Designing a minibinder against a Streptomyces WYL domain-containing protein

The surface this binder covers is built around a target helix that mixes nonpolar side chains with threonines, arginines and an aspartate. Beside it lie short stretches of strand and the loop at the start of the chain. The binder, 84 residues long, meets this surface with a sheet and a helix of its own.

The target sequence, possibly one domain of the full protein, is: MRITSRQTSTRTRTRTLADLIRSMDRRQAVTITYAPAGEEETVRTIEVHDIRTTEDGHIVVIAMCRLRGAERQFRIDDIAAYTLHRKAFAL

The starting binder is: QYIIHMFEFPGEKGPEYALAIFDKKKNSWYLAIVEREKGKWVLISSSKISKKSAKLMIKIFRAHYKQKKIKDDVKDLDIKKIIQ

This is the structural model for those sequences.
């Protein structure tokens, strides 16, 4: 099943977590719109490697950022929208 | 026959639930999202997942959400339909 998310109130954090966990197993890239408060919105394609809880109780996604070739952390609550890619990046 | 971990979340149309389901016969884990809307179950998504991802899901969700017992509020939930 292909899932596309728009930035609206129609999707919950639960569904985003499930999709990101599944993307790890399937090695699916995810294109996200990342909109942290007080910063410019960006669009990035990432490969999710892990999901963790910070000491402050936030959920962070640890992912390779395809464009920069570097691992970054993204707060799940700052992901405004995402699209799951159908094909795996790794062979 | 199944081991079920169930977590409740507030959703737009009522409570949503995330389930980590282990099928003992198939030795396989599944991740499912369901919602309870106006007395009906709606399957949002279901997929087979690795054991590693199931452990990760359970760890994260226990830290952030209330774990529910399936016998209390959800006894009419058909697990076979969820993991088909």
């Amino acid at each position: 099943m292909r899932i596309t998310s728009r930035q609206t109130s129609t999707r919950t954090r639960t569904r985003t977590l499930a999709d990101l966990i599944r993307s790890m197993d399937r090695r699916q890239a995810v294109t996200i719109t990342y909109a942290p408060a007080g910063e410019e919105e960006t669009v990035r394609t990432i490969e999710v490697h892990d999901i963790r809880t910070t000491e402050d109780g936030h959920i962070v996604v640890i992912a390779m950022c395809r464009l920069r070739g570097a691992e970054r952390q993204f707060r799940i609550d700052d992901i405004a929208a995402y699209t799951l890619h159908r094909k795996a990046f790794a062979l | 026959q199944y081991i079920i971990h169930m977590f409740e979340f507030p959703g737009e149309k009522g409570p949503e639930y995330a389930l980590a389901i282990f099928d003992k016969k198939k030795n396989s884990w599944y991740l499912a999202i369901v919602e309870r809307e106006k007395g009906k179950w709606v399957l949002i998504s279901s997929s087979k997942i690795s054991k590693k991802s199931a452990k990760l899901m359970i760890k994260i969700f226990r830290a952030h959400y209330k774990q529910k017992k399936i016998k209390d509020d959800v006894k009419d939930l058909d697990i076979k339909k969820i993991i088909q």

All structures and binding outcomes here come from computer models, and none has been measured. Each trial makes substitutions in the incumbent, the best binder so far, and is compared with it.

Q: What do F9T+F61Y+R62G do to the binding of the starting design?

A: They enhance predicted binding, and this variant becomes the incumbent. The binder's Phe9 only packed on target Thr14, whereas Thr9 also hydrogen-bonds to it. Binder Tyr61 keeps the old ring's contact with target Leu17, adds packing on Thr14, and hydrogen-bonds to the backbone at Thr14 and Ala18. Binder position 62 has no steady contact either way, and Tyr65 loses its hydrogen bond to target Arg13. The new hydroxyls plausibly suit this partly polar patch, though no single substitution can be credited.

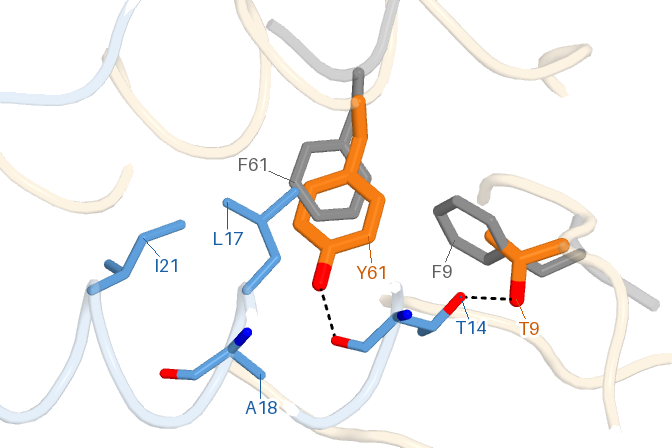
F61Y and F9T beside target Thr14, Leu17, Ala18 and Ile21, with old side chains gray, new ones orange and target residues blue. Here and below, any dashes link polar atoms that lie close in one sampled model; the text follows the consensus of the predictions, so the two can differ.

Q: What would you expect from L31F+L56F+A63L?

A: Expect weaker binding. Binder Phe31 keeps a backbone hydrogen bond to target Arg22 but loses the leucine's packing on it. Binder Phe56 adds target Ile21 to its contacts with Met24 and Ile51, while position 63 still only grazes the target. Binder Ile60 loses target Ile59, suggesting that added bulk disturbs the neighboring fit.

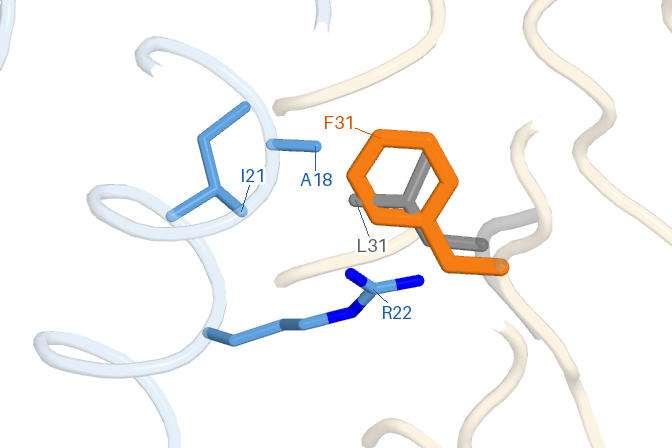
L31F with target Ala18, Ile21 and Arg22.

Q: How does E35D+I60Y fare against the incumbent?

A: It is predicted to fare far worse. Binder Glu35 formed a salt bridge with target Arg15, and binder Ile60 nestled against target Leu17, Ile51, Arg52 and Ile59. The variant cannot be placed reliably, so its contacts are unknown. A shorter acid might fall short of the arginine, and tyrosine might crowd the isoleucine's site.

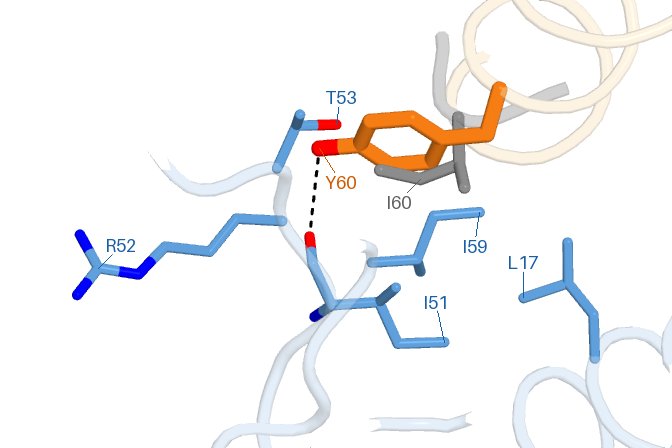
I60Y with target Leu17, Ile51, Arg52, Thr53 and Ile59.

Q: Does P10I+G62K make this a better binder?

A: No, it is modelled as about the same, and the incumbent stays. Binder position 10 only brushes the target as either proline or isoleucine, and position 62 makes no lasting contact as glycine or lysine. Both seem to contribute little to the interface.

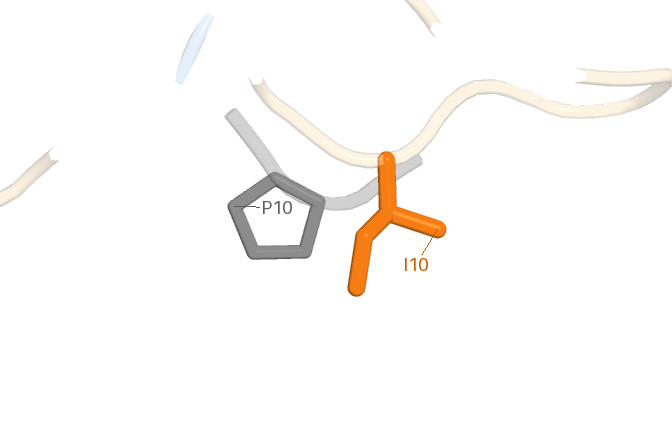
P10I, with no target residue close enough to be drawn.

Q: What effect does S45Y+L56F have on binding?

A: It greatly impairs predicted binding. Binder Tyr45 hydrogen-bonds to target Asp19 in place of the serine's partner, Arg22. Binder Leu31 and Ser47 also lose their hydrogen bonds to Arg22, with Ser47 turning to target Arg26. Binder Phe56 again gains target Ile21 while Ile60 loses target Ile59. Disruption around the arginine may compound a poorer nonpolar fit.

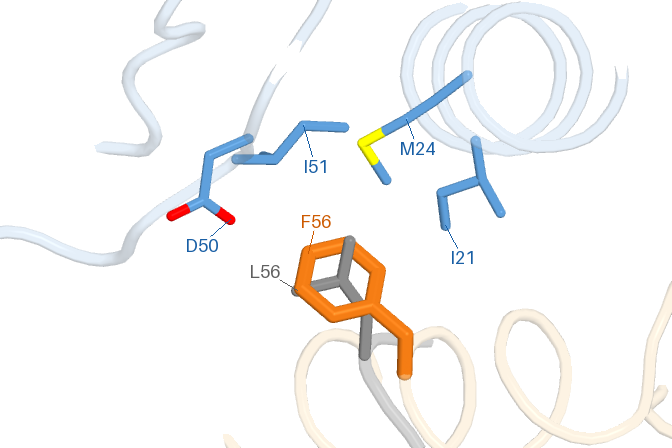
L56F with target Ile21, Met24, Asp50 and Ile51.

Q: What would you expect if T9Y+I60V+H64N were applied?

A: Weaker binding is the prediction. Binder Tyr9 packs on target Thr14 without the threonine's hydrogen bond, and the shorter Val60 no longer reaches target Arg52. Binder Asn64 preserves the histidine's hydrogen bond to target Thr53 and its packing on Ile59, so the first two substitutions are the likelier causes.

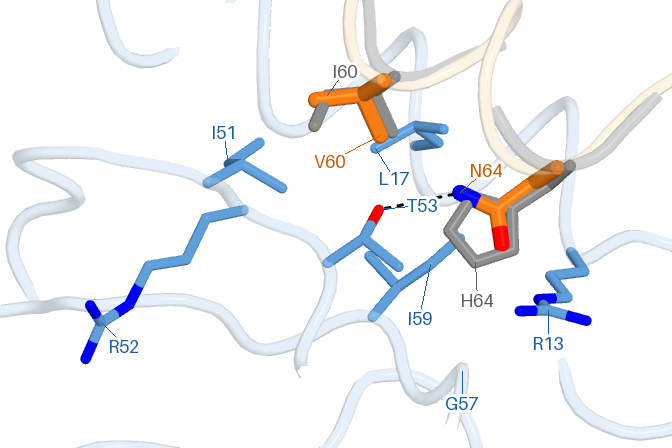
I60V and H64N with target Arg13, Leu17, Ile51, Arg52, Thr53 and Ile59.

Q: How does S45P+I49P+Y61F compare?

A: It fares far worse in the model, which finds no trustworthy pose. The substitutions remove the hydroxyl of binder Ser45, which bonded to target Arg22, and that of binder Tyr61, which bonded to the target's helix backbone. Binder Ile49 had only light contact. Proline lacks a backbone NH and restricts the chain, so the new prolines could also distort the binder's strand and loop.

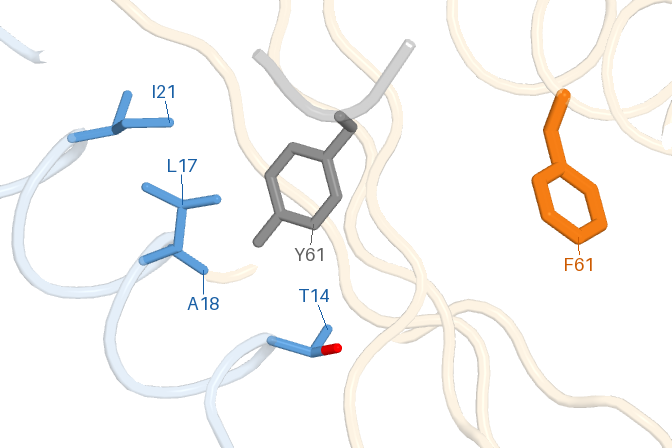
Y61F, with the variant laid onto the earlier design's pose, beside target Thr14, Leu17, Ala18 and Ile21.

Q: Is the binder any better with T9S+I33V?

A: Yes, it is predicted to be, and it becomes the incumbent. Binder Ser9 keeps the hydrogen bond to target Thr14 but sheds the packing, and binder Val33 touches Thr14 while giving up target Ala18. Elsewhere, binder Glu12 gains packing on target Thr10, and binder Tyr65 recovers its hydrogen bond to target Arg13. Smaller side chains may let the surrounding residues settle more comfortably.

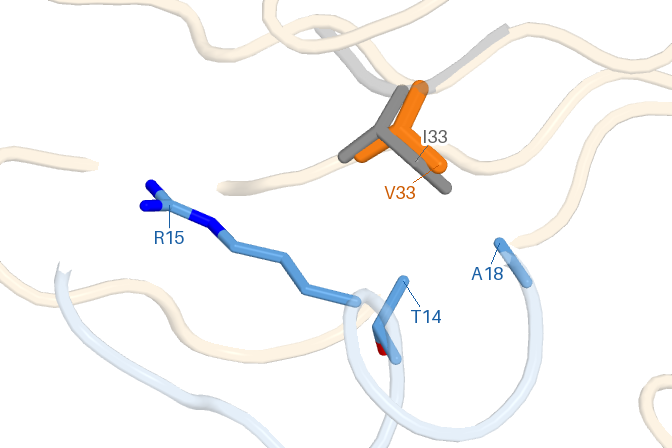
I33V with target Thr14, Arg15 and Ala18.

Q: What does S9Q+E12D+L56F do to binding?

A: It impairs computed binding. Binder Gln9 still hydrogen-bonds to target Thr14 and adds packing, but the shortened Asp12 loses the glutamate's hold on target Thr10. Binder Phe56 reaches target Ile21, and once more Ile60 parts from target Ile59. Either loss could contribute.

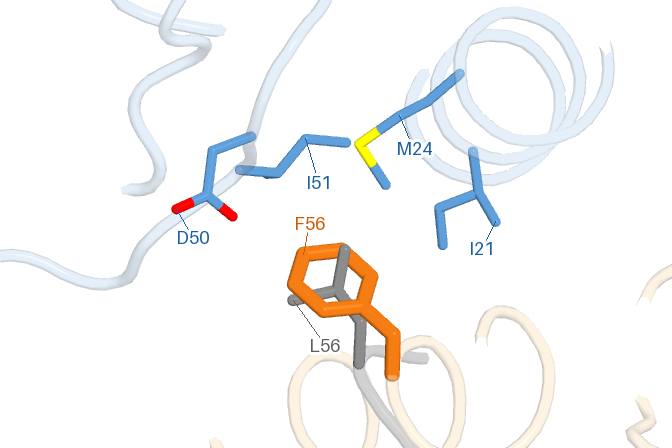
L56F with target Ile21, Met24, Asp50 and Ile51.

Q: What should you expect from S50K+H64E?

A: Expect roughly unchanged binding, so the incumbent stays. Binder Lys50 keeps the backbone hydrogen bond to target Asp25. Binder Glu64 trades the histidine's hydrogen bond to target Thr53 for a salt bridge with Arg13, while still packing on Ile59. Binder Tyr65 loses that arginine, and Leu31 loses target Arg22, so gains and losses may cancel.

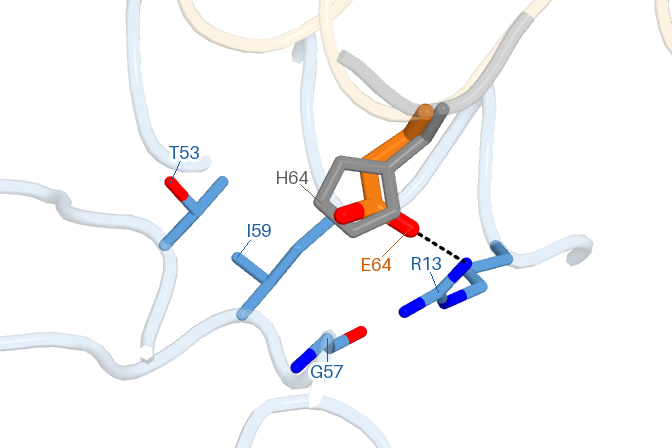
H64E with target Arg13, Thr53, Gly57 and Ile59.

Q: How does A32W+I60L+H64M fare against the incumbent?

A: It is predicted to fare worse. Binder Trp32 finds no steady contact, and Leu60, branched differently from isoleucine, misses target Ile59. Binder Met64 packs on target Arg13 and Ile59 but loses the hydrogen bond to Thr53, while binder Tyr65 loses its bond to Arg13. Nonpolar bulk appears not to replace the original shape and polar contacts.

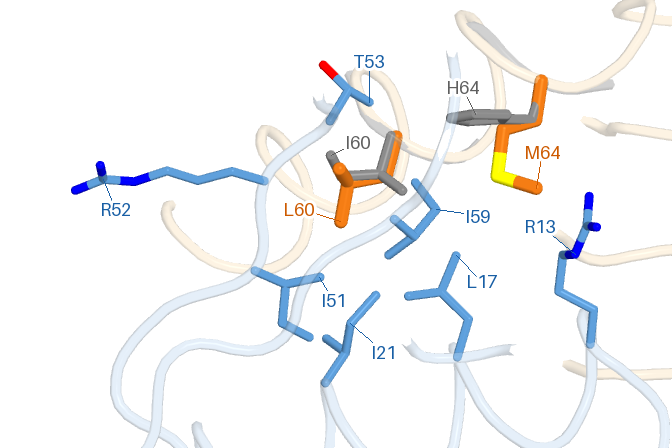
I60L and H64M with target Arg13, Leu17, Ile21, Ile51, Arg52, Thr53 and Ile59.

Q: Does L31V+S50E make a better binder?

A: No, predicted binding is about the same, and the incumbent is kept. Binder Val31 retains only target Ala18, losing Ile21 and Arg22. Binder Glu50 keeps the backbone hydrogen bond to target Asp25, which needs no particular side chain. Binder Ser45 loses its bond to target Arg22, although Ser47 now packs there. The contacts do not fully explain why these losses cost so little.

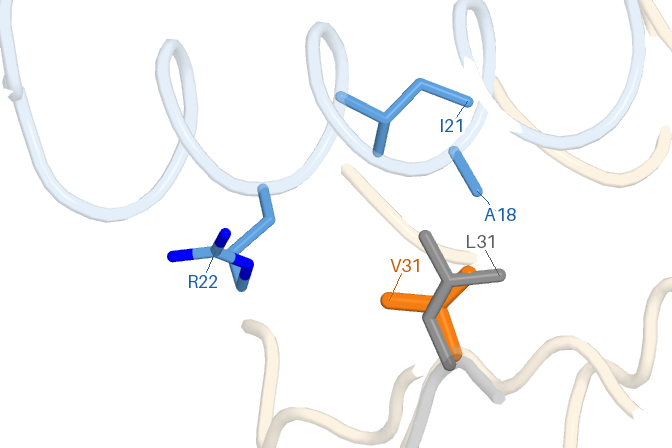
L31V with target Ala18, Ile21 and Arg22.

Q: How does S9N+L56F affect binding?

A: It weakens modelled binding. Binder Asn9 preserves the hydrogen bond to target Thr14, though Glu12 loses its packing on target Thr10. Binder Phe56 again adds target Ile21 as Ile60 loses target Ile59. That recurring exchange casts suspicion on the ring, although L56F has always come with other substitutions.

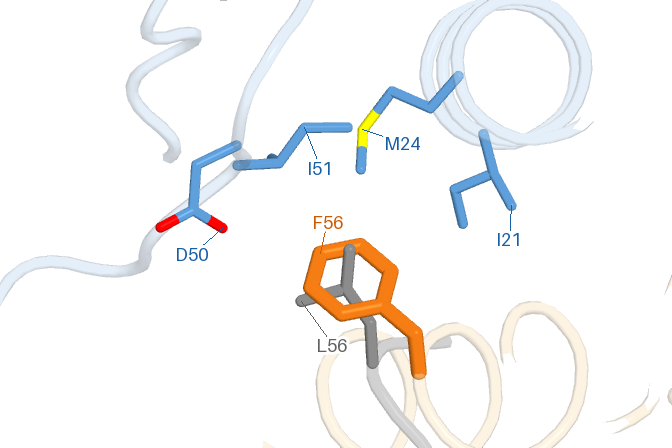
L56F with target Ile21, Met24, Asp50 and Ile51.

Q: What would you expect of A32M+L43V+I60V?

A: Expect weaker binding. Binder positions 32 and 43 go from glancing contact to nothing steady, and binder Val33 loses target Thr14. As before, binder Val60 falls short of target Arg52, suggesting that valine underfills this site.

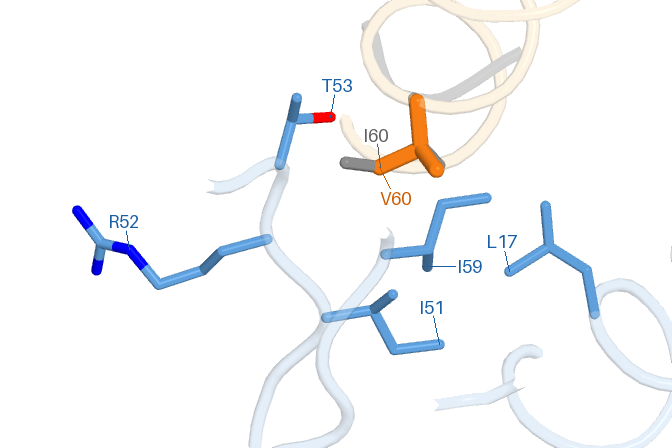
I60V with target Leu17, Ile51, Arg52, Thr53 and Ile59.

Q: Briefly, how does S46T+S53K compare with the incumbent?

A: It fares about equally in the prediction and is not carried forward. Binder position 46 stays at the fringe. Binder Lys53 exchanges the serine's hydrogen bond to target Asp25 for packing on Ile21, Met24 and Asp25, while binder Leu56 loses target Met24 and Ile51. The lysine's long hydrocarbon stem may stand in for some of that packing.

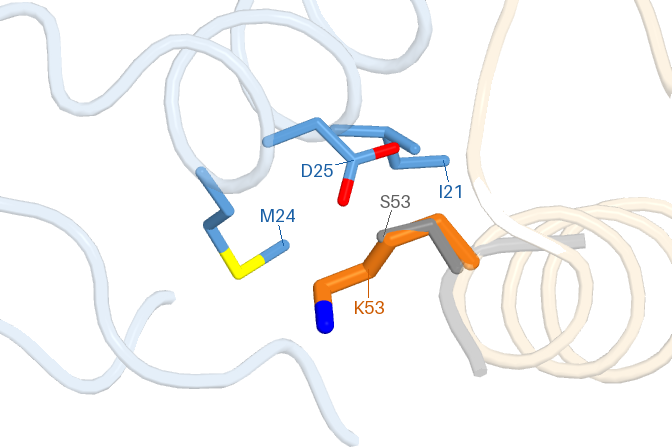
S53K with target Ile21, Met24 and Asp25.

Q: Does E12L+M57F+I60M improve the binder?

A: No, it is predicted to be worse. Binder Leu12 packs on target Thr10, Thr12 and Arg15 but loses the hydrogen bond to Thr10. Binder Phe57 touches target Ile21 just as methionine did. Binder Met60 loses target Leu17, and Leu56 loses target Ile51, hinting that an unbranched chain fills this region less well.

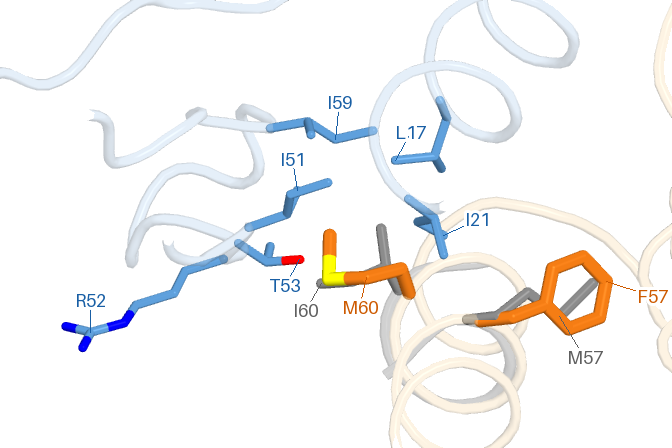
I60M and M57F with target Leu17, Ile21, Ile51, Arg52, Thr53 and Ile59.

Q: What does E16W+W41F do to binding?

A: It leaves predicted binding about unchanged, and the incumbent stays. Binder Trp16 gives up the glutamate's hydrogen bond to target Thr12 and salt bridge with Arg15, but packs on both and on Thr10. Binder position 41 loses a faint contact with target Met1. The broad ring may compensate for the lost polar bonds.

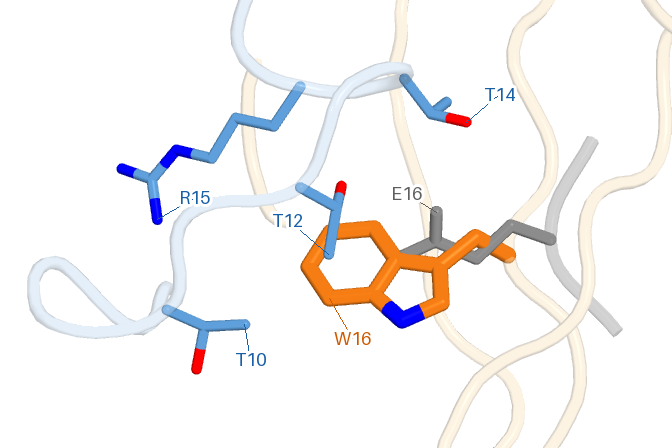
E16W with target Thr10, Thr12, Thr14 and Arg15.

The best design overall comes from the eighth trial and differs from the start by F9S+I33V+F61Y+R62G. It is predicted to bind far better than the start, with a confidently modelled interface.

Its sequence is: QYIIHMFESPGEKGPEYALAIFDKKKNSWYLAVVEREKGKWVLISSSKISKKSAKLMIKIYGAHYKQKKIKDDVKDLDIKKIIQ

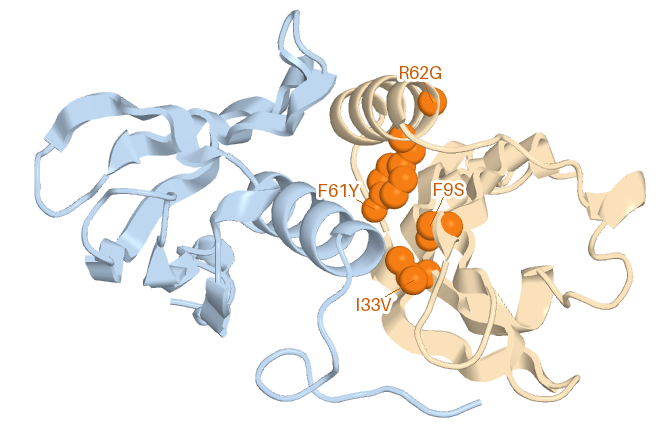
The whole final complex, target pale blue and binder pale orange, with side chains that differ from the start as orange spheres.

What does this target want from a binder? The predictions favor a closely fitted nonpolar center: binder Ile60 against target Leu17, Ile51, Arg52 and Ile59, Leu56 against target Met24 and Ile51, and Met57 against target Ile21. Every variant that replaced Ile60 or carried Phe56 did worse, though always alongside other substitutions.

Around target Thr14, the predictions favor a small hydroxyl side chain at binder position 9, valine at 33, and tyrosine at 61 to reach the target's backbone. The favored rim is polar, with binder Glu12 on target Thr10, Glu35 on Arg15, Ser45 and Ser47 on Arg22, and a hydrogen-bonding or acidic residue at binder position 64 near target Thr53 and Arg13.

Binder positions 10, 16, 31, 41, 46, 50, 53 and 62 each accepted a substitution with little net predicted change. The predictions argue against enlarging the central side chains, shortening the glutamates at binder positions 12 and 35, and placing tyrosine at 45 or prolines at 45 and 49.